Engineer: The target is a biotin/lipoyl-containing protein from Phytoplasma, or possibly one domain of it. Its sequence is: MVELRFTDIGEGVNEGEITRIFYTEGKEVNEGVDLIEVETDKATVPISSPITGKIIKIFVKEGDKVEVGDLLLTIE

The starting antibody Fv, with each chain numbered sequentially, is: VH: QVQLVESGGGVVQPGRSLRLSCAASGFTFSNYGMHWIRQSPGKGLEWVAIILFRTLREYYADSVKGRFTISRDNSKNTLYLQMNSLRAEDTAVYYCAKNSQTRPGDYVRMDVWGQGTTVTVSS VL: DIQMTQSPSTLSTSVGDRVTITCRASQSINDELAWYQQKPGKAPKLLIYKASTLQSGVPSRFSGSGSGTEFTLTISSLQPDDFATYYCQQLLSSYTFGQGTKLEIK

Here is the predicted structure of the unmutated complex.
């Protein structure tokens, strides 16, 4: 099981807001497919699947505020 | 200039094995996932396998699972496809292709393909 | 698996025509779709990715649209170099191609 977390995008960004969640639990996705979109003060950034697998659980919803390190979803 | 060159195709009998190679140049090979795709008159374009660059995980089409093995040697900038227990329906032109994804937010695409190498499985 | 169905299978057209080719996915793929052009004896060439984004170096007469299950490739004014076979591909789960659309001189 792989955890997808909000990570530093390299510009000192520590927080953002979830603007889109593209798929639901149970969806099979390829590595590199955009799963979540986060709006930050620098940019709106897609967060992509790190592996090919099935989305097991989503821990956030659209509108949630998130900080670097927060768990977004798990893929298996 | 990004370039992929396949080799190792040929004519073989059913049940035999063949190993394909794909020589890469013009990009940092170890930073990209790599695919094999095949094309035949009967089935058209069919994705065969991918090997990822960070985890080196391998994923296969159902039609080749257990018979084909994708691998890479980053020190030689070379992708391989070991094809065992070959069948007539494996007859195709085999292409390698570069996956474009290098980092989060970069869009997945097969942006560069090789010229192909022909595999014929016949008795 | 996600199946991709193209229509038409063959299209006879003339230079200067506006051409539309469609691709249908068996389930929603959002925008994870690419279009390729292939000429005889050559490898496929990427034209469009993410449903509507033009690959670098591809002429602007090519465009893509759609999301979910229905997608189109449009050539606004057909040129002689555009007679080829066109394939769509989904990249959401696995990497499934359509069966192709052959574009022929009328």
């Amino acid at each position: 099981m792989v955890e997808l977390r909000f990570t530093d995008i390299g510009e000192g960004v520590n927080e953002g807001e979830i603007t889109r969640i593209f798929y639901t639990e149970g969806k099979e996705v390829n590595e590199g497919v955009d799963l979540i979109e986060v709006e930050t003060d620098k940019a709106t950034v897609p967060i992509s699947s790190p592996i090919t697998g099935k989305i097991i659980k989503i821990f956030v919803k659209e509108g949630d505020k998130v900080e670097v390190g927060d768990l977004l979803l798990t893929i298996e | 200039q990004v370039q992929l060159v396949e080799s190792g195709g040929g004519v073989v009998q059913p049940g035999r094995s063949l190993r394909l190679s794909c020589a890469a140049s013009g990009f940092t090979f170890s930073n990209y996932g790599m695919h094999w795709i095949r094309q035949s008159p009967g089935k058209g374009l069919e994705w065969v396998a991918i090997i990822l660059f960070r985890t080196l995980r391998e994923y296969y089409a159902d039609s080749v699972k257990g018979r084909f093995t994708i691998s890479r040697d980053n020190s030689k900038n070379t992708l391989y496809l070991q094809m065992n227990s070959l069948r007539a329906e494996d007859t195709a032109v085999y292409y390698c292709a570069k996956n474009s994804q290098t980092r989060p937010g970069d869009y997945v695409r097969m942006d560069v393909w090789g010229q192909g190498t022909t595999v014929t499985v016949s008795s | 698996d996600i199946q991709m169905t193209q229509s038409p299978s063959t299209l006879s057209t003339s230079v200067g025509d506006r051409v539309t080719i469609t691709c249908r996915a068996s389930q929603s793929i959002n925008d994870e779709l690419a279009w390729y052009q292939q000429k005889p004896g050559k490898a496929p060439k990427l034209l469009i990715y993410k449903a509507s984004t033009l690959q670098s170096g591809v002429p602007s007469r090519f465009s893509g649209s759609g999301s979910g299950t229905e997608f189109t490739l449009t050539i606004s004014s057909l040129q002689p170099d555009d007679f080829a076979t066109y394939y769509c591909q989904q990249l959401l789960s696995s990497y499934t191609f359509g069966q192709g659309t052959k574009l022929e001189i009328k």

Where does it sit?

Analyst: Mainly on a target loop running from Asn30 to Asp34, flanked by Tyr23, Lys27 and Thr52. The light chain covers Asn30 and Val33, while the heavy chain meets Glu31, Gly32 and Thr52. All structures and binding effects here are computed, and none is measured.

Engineer: What does heavy Asp106→Phe / light Leu92→Arg / light Ser93→Pro do?

Analyst: It scores far below the start, with no reliable pose. Heavy Asp106 and light Ser93 only graze the target, but light Leu92 rests against target Tyr23, Lys27 and Val33. Arginine may suit that partly greasy patch poorly, and proline may distort CDR-L3.

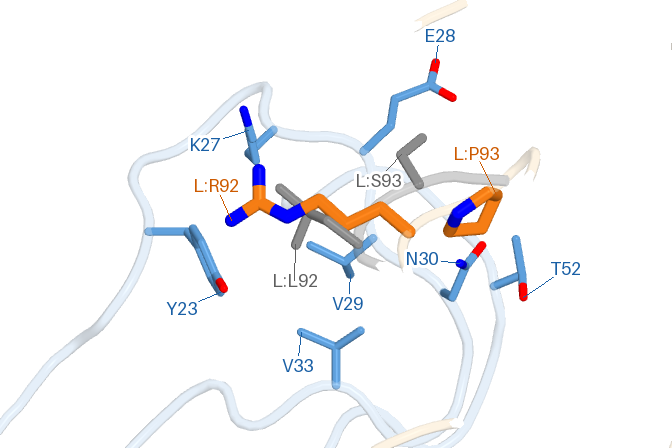
Light Leu92→Arg / Ser93→Pro overlaid on the earlier pose near target Tyr23, Lys27 and Asn30, with old side chains gray, new ones orange and target residues blue. In every panel, a dashed line is a polar contact in that particular model; only those that persist from model to model count as bonds in the text.

Engineer: And light Glu32→Tyr, in CDR-L1?

Analyst: The predicted effect is large and positive, making this the incumbent. The glutamate lies close to target Asp34, a like charge. Tyrosine keeps the packing on target Val33 and hydrogen-bonds to the Asp34 backbone. Trading repulsion for that bond apparently outweighs losing the salt bridge from light Lys50 to Asp34.

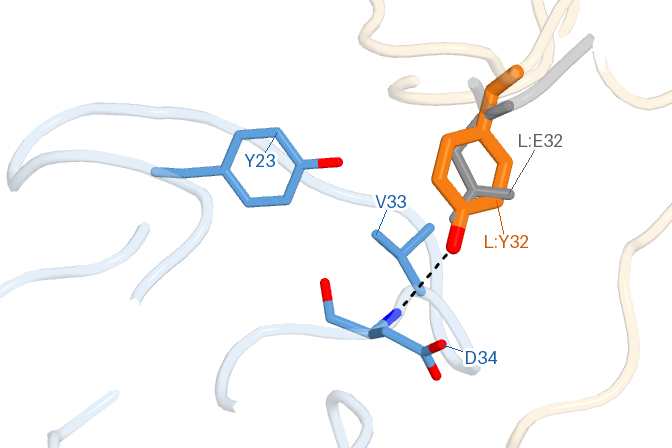
Light Glu32→Tyr beside target Tyr23, Val33 and Asp34.

Engineer: What about light Tyr95→Trp, in CDR-L3?

Analyst: That mutant scores far below the incumbent. Either ring lies against target Asn30, so the contacts leave the drop unexplained. The bulkier indole may fit less well.

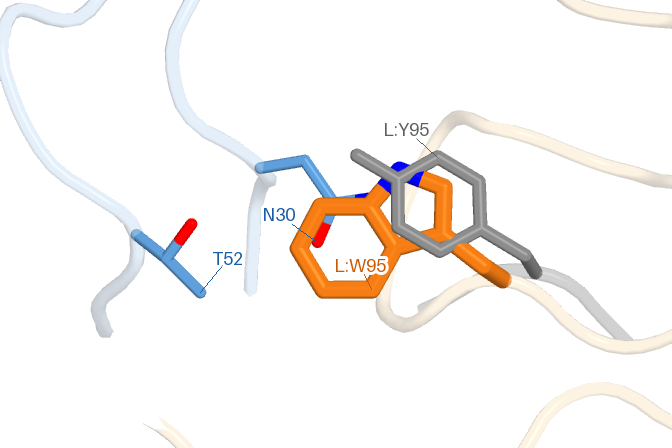
Light Tyr95→Trp with target Asn30 and Thr52.

Engineer: How does heavy Val108→Arg / light Leu92→Phe / light Ser94→Gly fare?

Analyst: It scores above the incumbent and replaces it. In CDR-H3, heavy Val108 has no lasting contact by this stage, whereas arginine forms a salt bridge with target Glu31 and leans on Gly32. Light Phe92 extends leucine's packing to target Val29, and light Gly94 keeps serine's backbone bond to target Asn30. Light position 92 sheds some hydrogen bonding to Asn30, and light Gln27 loses its bond to target Lys27. Charge pairing and fuller packing could both help, but the credit is shared.

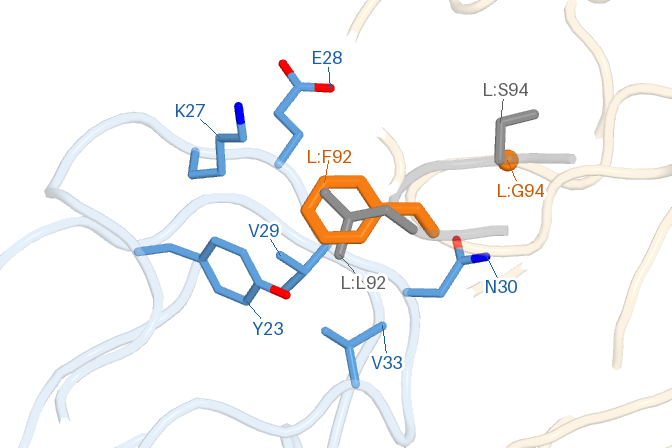
Light Leu92→Phe / Ser94→Gly near target Tyr23, Val29, Asn30 and Val33.

Engineer: Next is heavy Gly105→Thr / heavy Asp106→Arg / light Tyr32→Phe.

Analyst: The predicted effect is strongly negative, and the pose becomes uncertain. Phenylalanine lacks the hydroxyl that presumably bonds light Tyr32 to target Asp34. The heavy residues have little target contact, though replacing glycine could reshape CDR-H3.

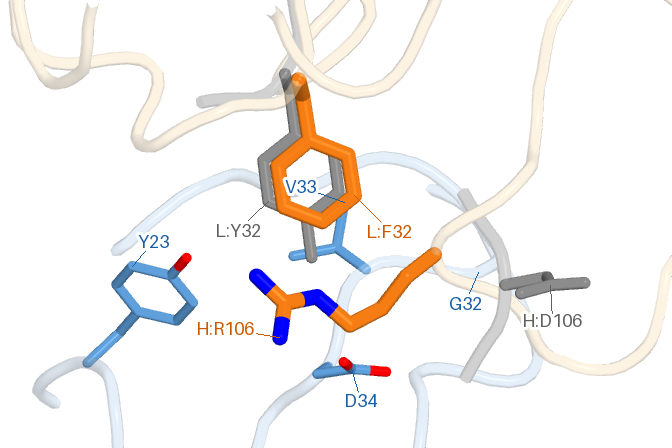
Light Tyr32→Phe and heavy Asp106→Arg near target Gly32, Val33 and Asp34.

Engineer: What happens with heavy Leu52→Ile / light Leu91→Phe?

Analyst: It scores below the incumbent. Heavy position 52, in CDR-H2, still packs on target Glu31, and the backbone at light 91 still bonds to target Asn30. Heavy Arg57 and Tyr59 gain polar contacts with Glu31, while heavy Arg108 slips off target Gly32. Extra contacts evidently do not guarantee a better fit.

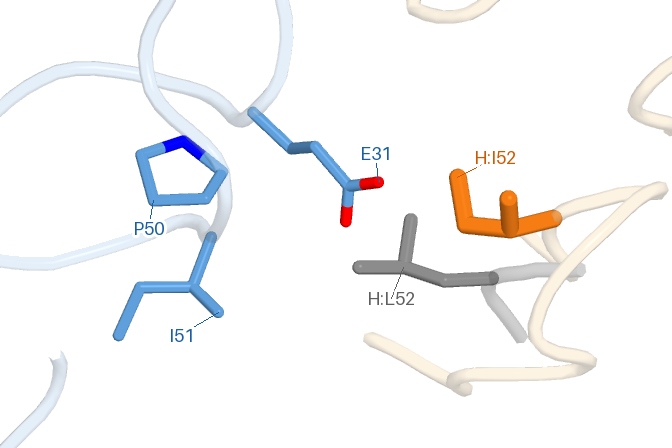
Heavy Leu52→Ile with target Glu31, Pro50 and Ile51.

Engineer: And light Asn30→Asp / light Leu91→His?

Analyst: Here the predicted effect is negative. Both positions keep their hydrogen bonds, to target Tyr23 and Asn30 respectively. Heavy Arg57 and Tyr59 engage target Glu31, and Arg57 also reaches the Pro50 backbone. However, heavy Arg108 loses Glu31 and Gly32, and light Ser93 loses its bond to the target Glu28 backbone. That exchange appears unfavorable.

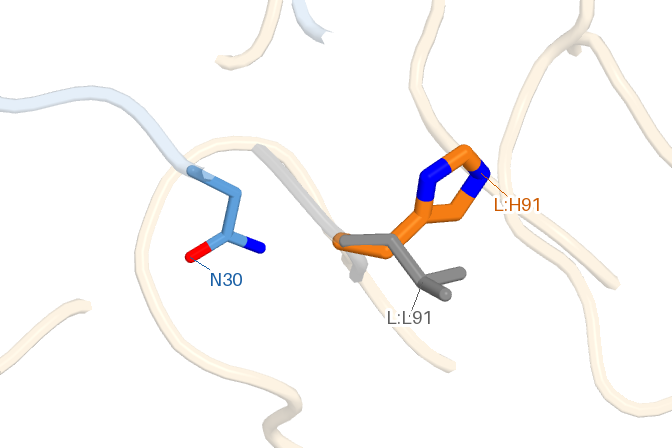
Light Leu91→His beside target Asn30.

Engineer: What comes of heavy Tyr59→Val / light Phe92→Val?

Analyst: This mutant falls far below the incumbent and has no dependable pose. Heavy Tyr59 packs on target Thr52 and bonds to its backbone, while light Phe92 covers the patch around target Val29. Valine is probably too short for one or both jobs.

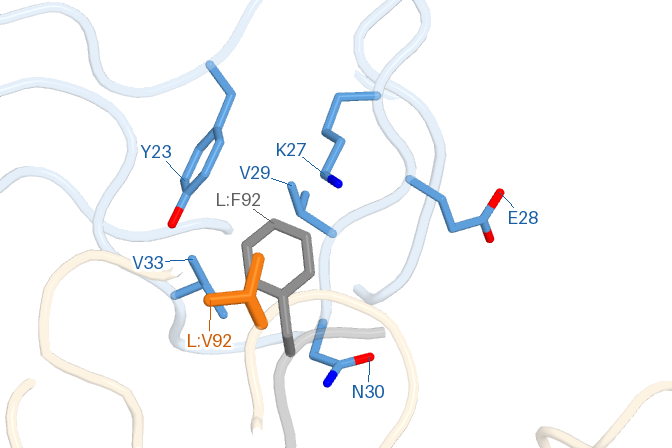
Light Phe92→Val near target Tyr23, Lys27, Val29 and Val33.

Engineer: Suppose light Tyr32→Glu is made alone.

Analyst: The predicted effect is large and negative, leaving no convincing pose. The reversal removes the ring from target Val33 and presumably restores repulsion with Asp34.

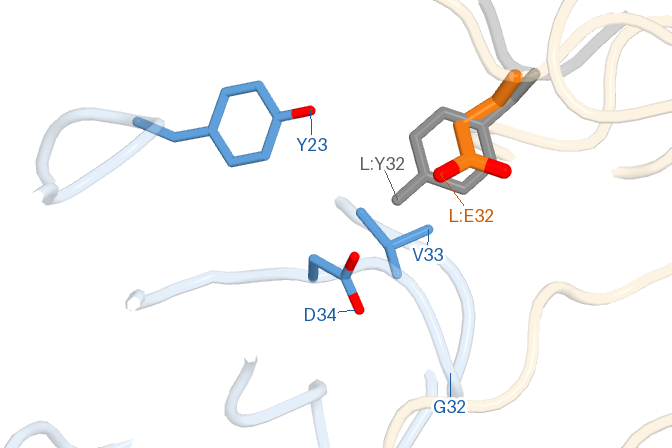
Light Tyr32→Glu with target Tyr23, Val33 and Asp34.

Engineer: How about heavy Gly33→Asn / heavy Ser100→Thr?

Analyst: It scores above the incumbent and is carried forward. In CDR-H1, glycine has no steady contact, whereas asparagine hydrogen-bonds to target Glu31, as an amide can to a carboxylate. Neither residue at heavy 100 engages the target. The new bond is the likelier explanation, though the pair is not separated.

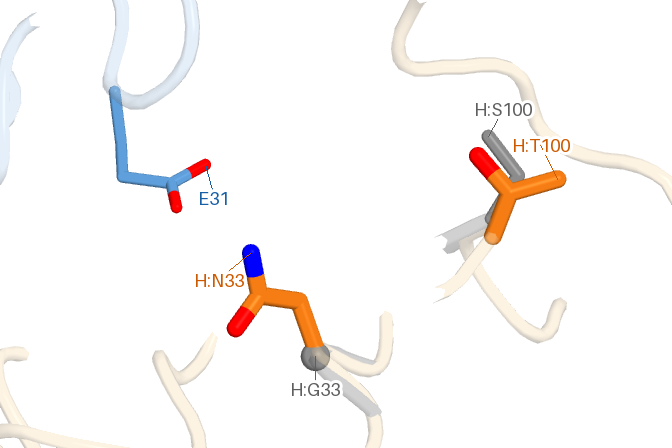
Heavy Gly33→Asn / Ser100→Thr with target Glu31.

Engineer: Then heavy Thr102→Glu / light Phe92→Trp / light Gly94→Lys?

Analyst: It scores far below the incumbent, with no trustworthy placement. Heavy Thr102 brushes target Glu31, so glutamate there could repel it. Tryptophan and lysine may also crowd CDR-L3, where light Phe92 and Gly94 hold target Asn30 through their backbones.

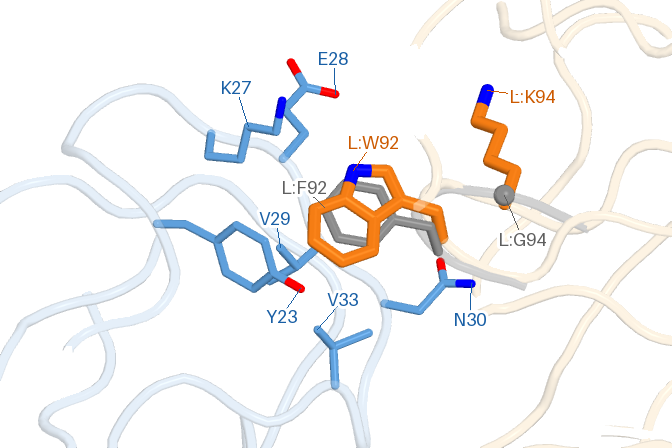
Light Phe92→Trp / Gly94→Lys overlaid on the earlier pose near target Tyr23, Val29 and Asn30.

Engineer: What does heavy Leu56→Asn do in CDR-H2?

Analyst: The predicted effect is about neutral, and the incumbent stays. Neither side chain keeps contact with the target, which probably explains the indifference.

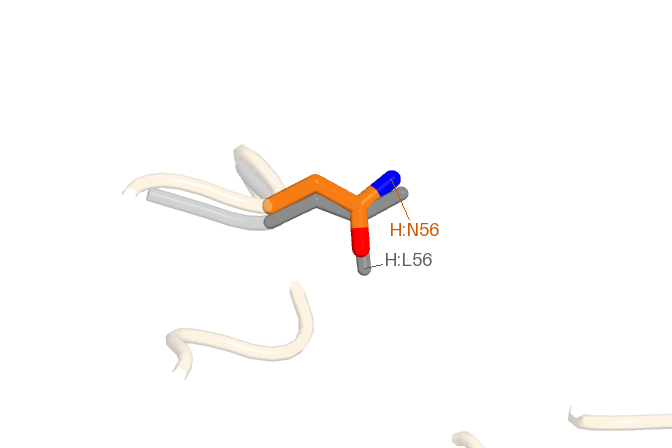
Heavy Leu56→Asn, with no target residue near enough to draw.

Engineer: And heavy Arg57→Met / light Gly94→Ser?

Analyst: That pair scores far below the incumbent. Methionine packs on target Ile51 as arginine does, and serine keeps the backbone bond to target Asn30. Losing a positive charge near target Glu31 might matter, but the contacts show no clear cause.

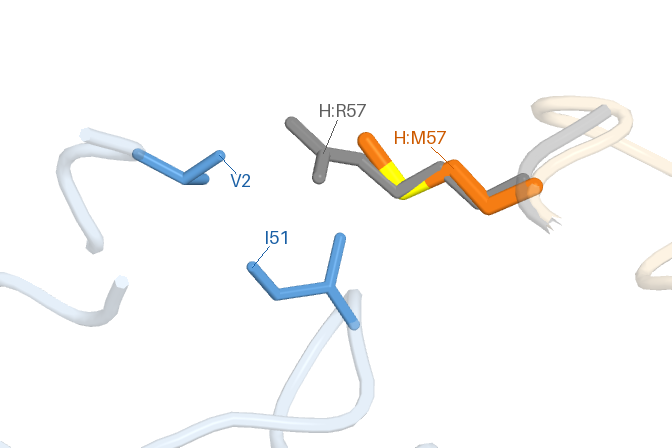
Heavy Arg57→Met beside target Val2 and Ile51.

Engineer: What about heavy Tyr59→Thr / light Gly94→Ser / light Tyr95→Gln?

Analyst: The predicted effect is strongly negative, and no firm pose emerges. The rings lying on target Thr52 and Asn30 are both removed, which may loosen the grip of both chains. The serine's share is unknown.

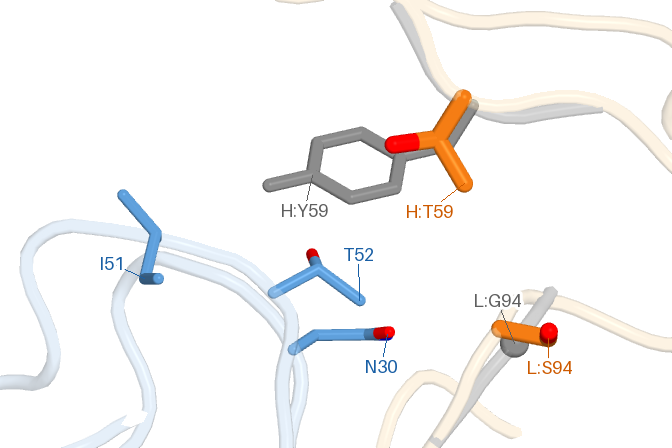
Heavy Tyr59→Thr and light Gly94→Ser overlaid on the earlier pose near target Asn30, Ile51 and Thr52.

Engineer: How does heavy Leu52→Gly fare?

Analyst: It lands far below the incumbent. Leucine packs against target Glu31, and glycine has no side chain to do so. Even this charged target residue seems to benefit from nonpolar support.

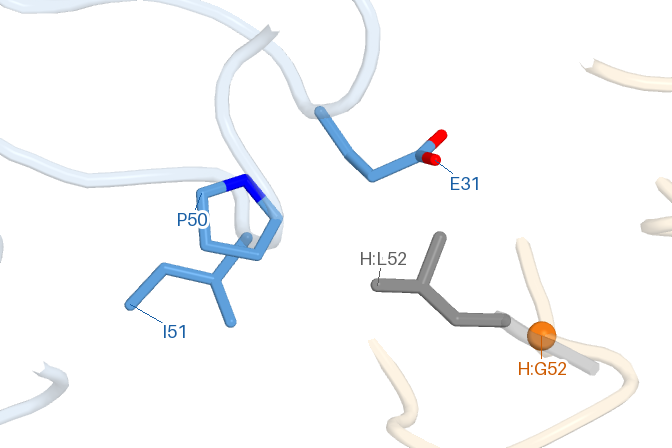
Heavy Leu52→Gly with target Glu31, Pro50 and Ile51.

Engineer: And heavy Asn33→Gly / heavy Arg57→His / light Asn30→Tyr?

Analyst: The predicted effect is large and negative. Heavy 33 loses its bond to target Glu31, histidine scarcely reaches target Ile51, and light 30 trades its hydrogen bond to target Tyr23 for packing. Any of these could contribute.

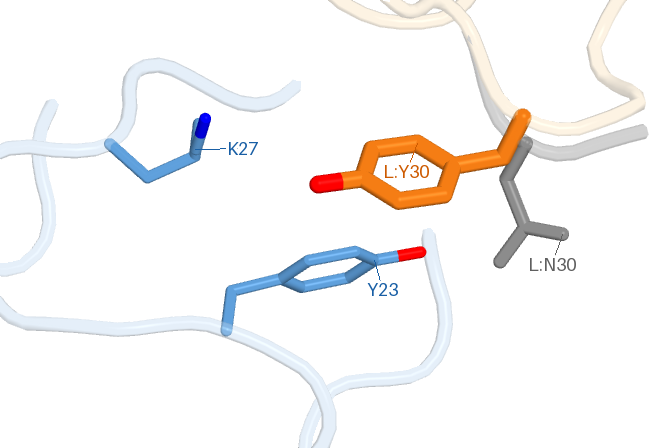
Light Asn30→Tyr beside target Tyr23 and Lys27.

Engineer: What of heavy Asn33→Gly / light Tyr32→Glu / light Phe92→Leu?

Analyst: It scores far below the incumbent. These reversions remove the heavy Asn33 bond to target Glu31, the light Tyr32 hold on target Val33 and Asp34, and the light Phe92 packing on target Val29.

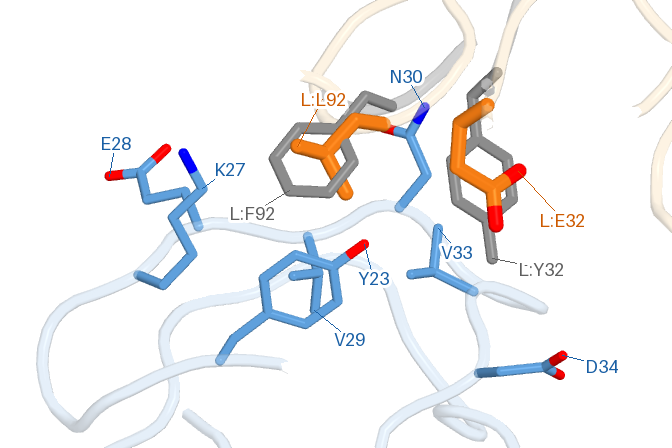
Light Phe92→Leu / Tyr32→Glu near target Tyr23, Val29, Val33 and Asp34.

Engineer: Which design is best overall?

Analyst: The one carrying heavy Gly33→Asn / Ser100→Thr / Val108→Arg and light Glu32→Tyr / Leu92→Phe / Ser94→Gly. It scores far above the start, with a confidently predicted interface. Its sequences are: VH: QVQLVESGGGVVQPGRSLRLSCAASGFTFSNYNMHWIRQSPGKGLEWVAIILFRTLREYYADSVKGRFTISRDNSKNTLYLQMNSLRAEDTAVYYCAKNTQTRPGDYRRMDVWGQGTTVTVSS VL: DIQMTQSPSTLSTSVGDRVTITCRASQSINDYLAWYQQKPGKAPKLLIYKASTLQSGVPSRFSGSGSGTEFTLTISSLQPDDFATYYCQQLFSGYTFGQGTKLEIK

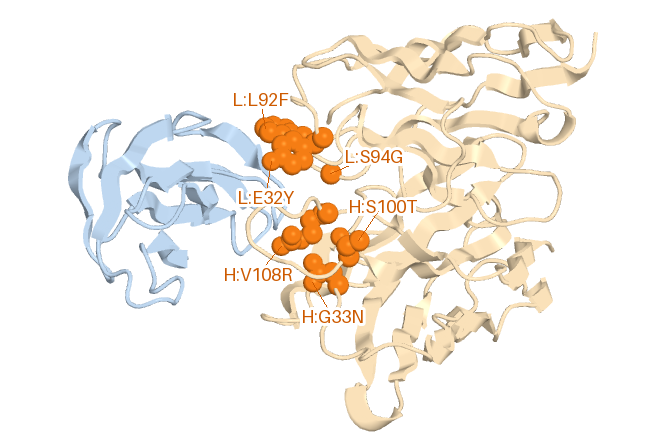
The final complex, with the target pale blue, the binder pale orange and side chains that differ from the start as orange spheres.

Engineer: So what does this target want from a binder?

Analyst: The predictions favor tyrosine at light 32, packing on target Val33 and bonding to the Asp34 backbone. They favor surrounding target Glu31 with a hydrogen-bond donor at heavy 33, a positive charge at heavy 108 and leucine at heavy 52. Target Asn30 is held by the CDR-L3 backbone and light Tyr95, while light Phe92 covers target Tyr23, Lys27, Val29 and Val33. Heavy Arg57 and Tyr59, on target Ile51 and Thr52, look worth keeping, as do light Asn30 and Gly94, though their evidence comes from combined substitutions.

The clearest things to avoid are glutamate at light 32, glycine at heavy 52 and tryptophan at light 95. More tentatively, the predictions disfavor very short, very bulky or charged side chains at light 92, and losing the ring at heavy 59.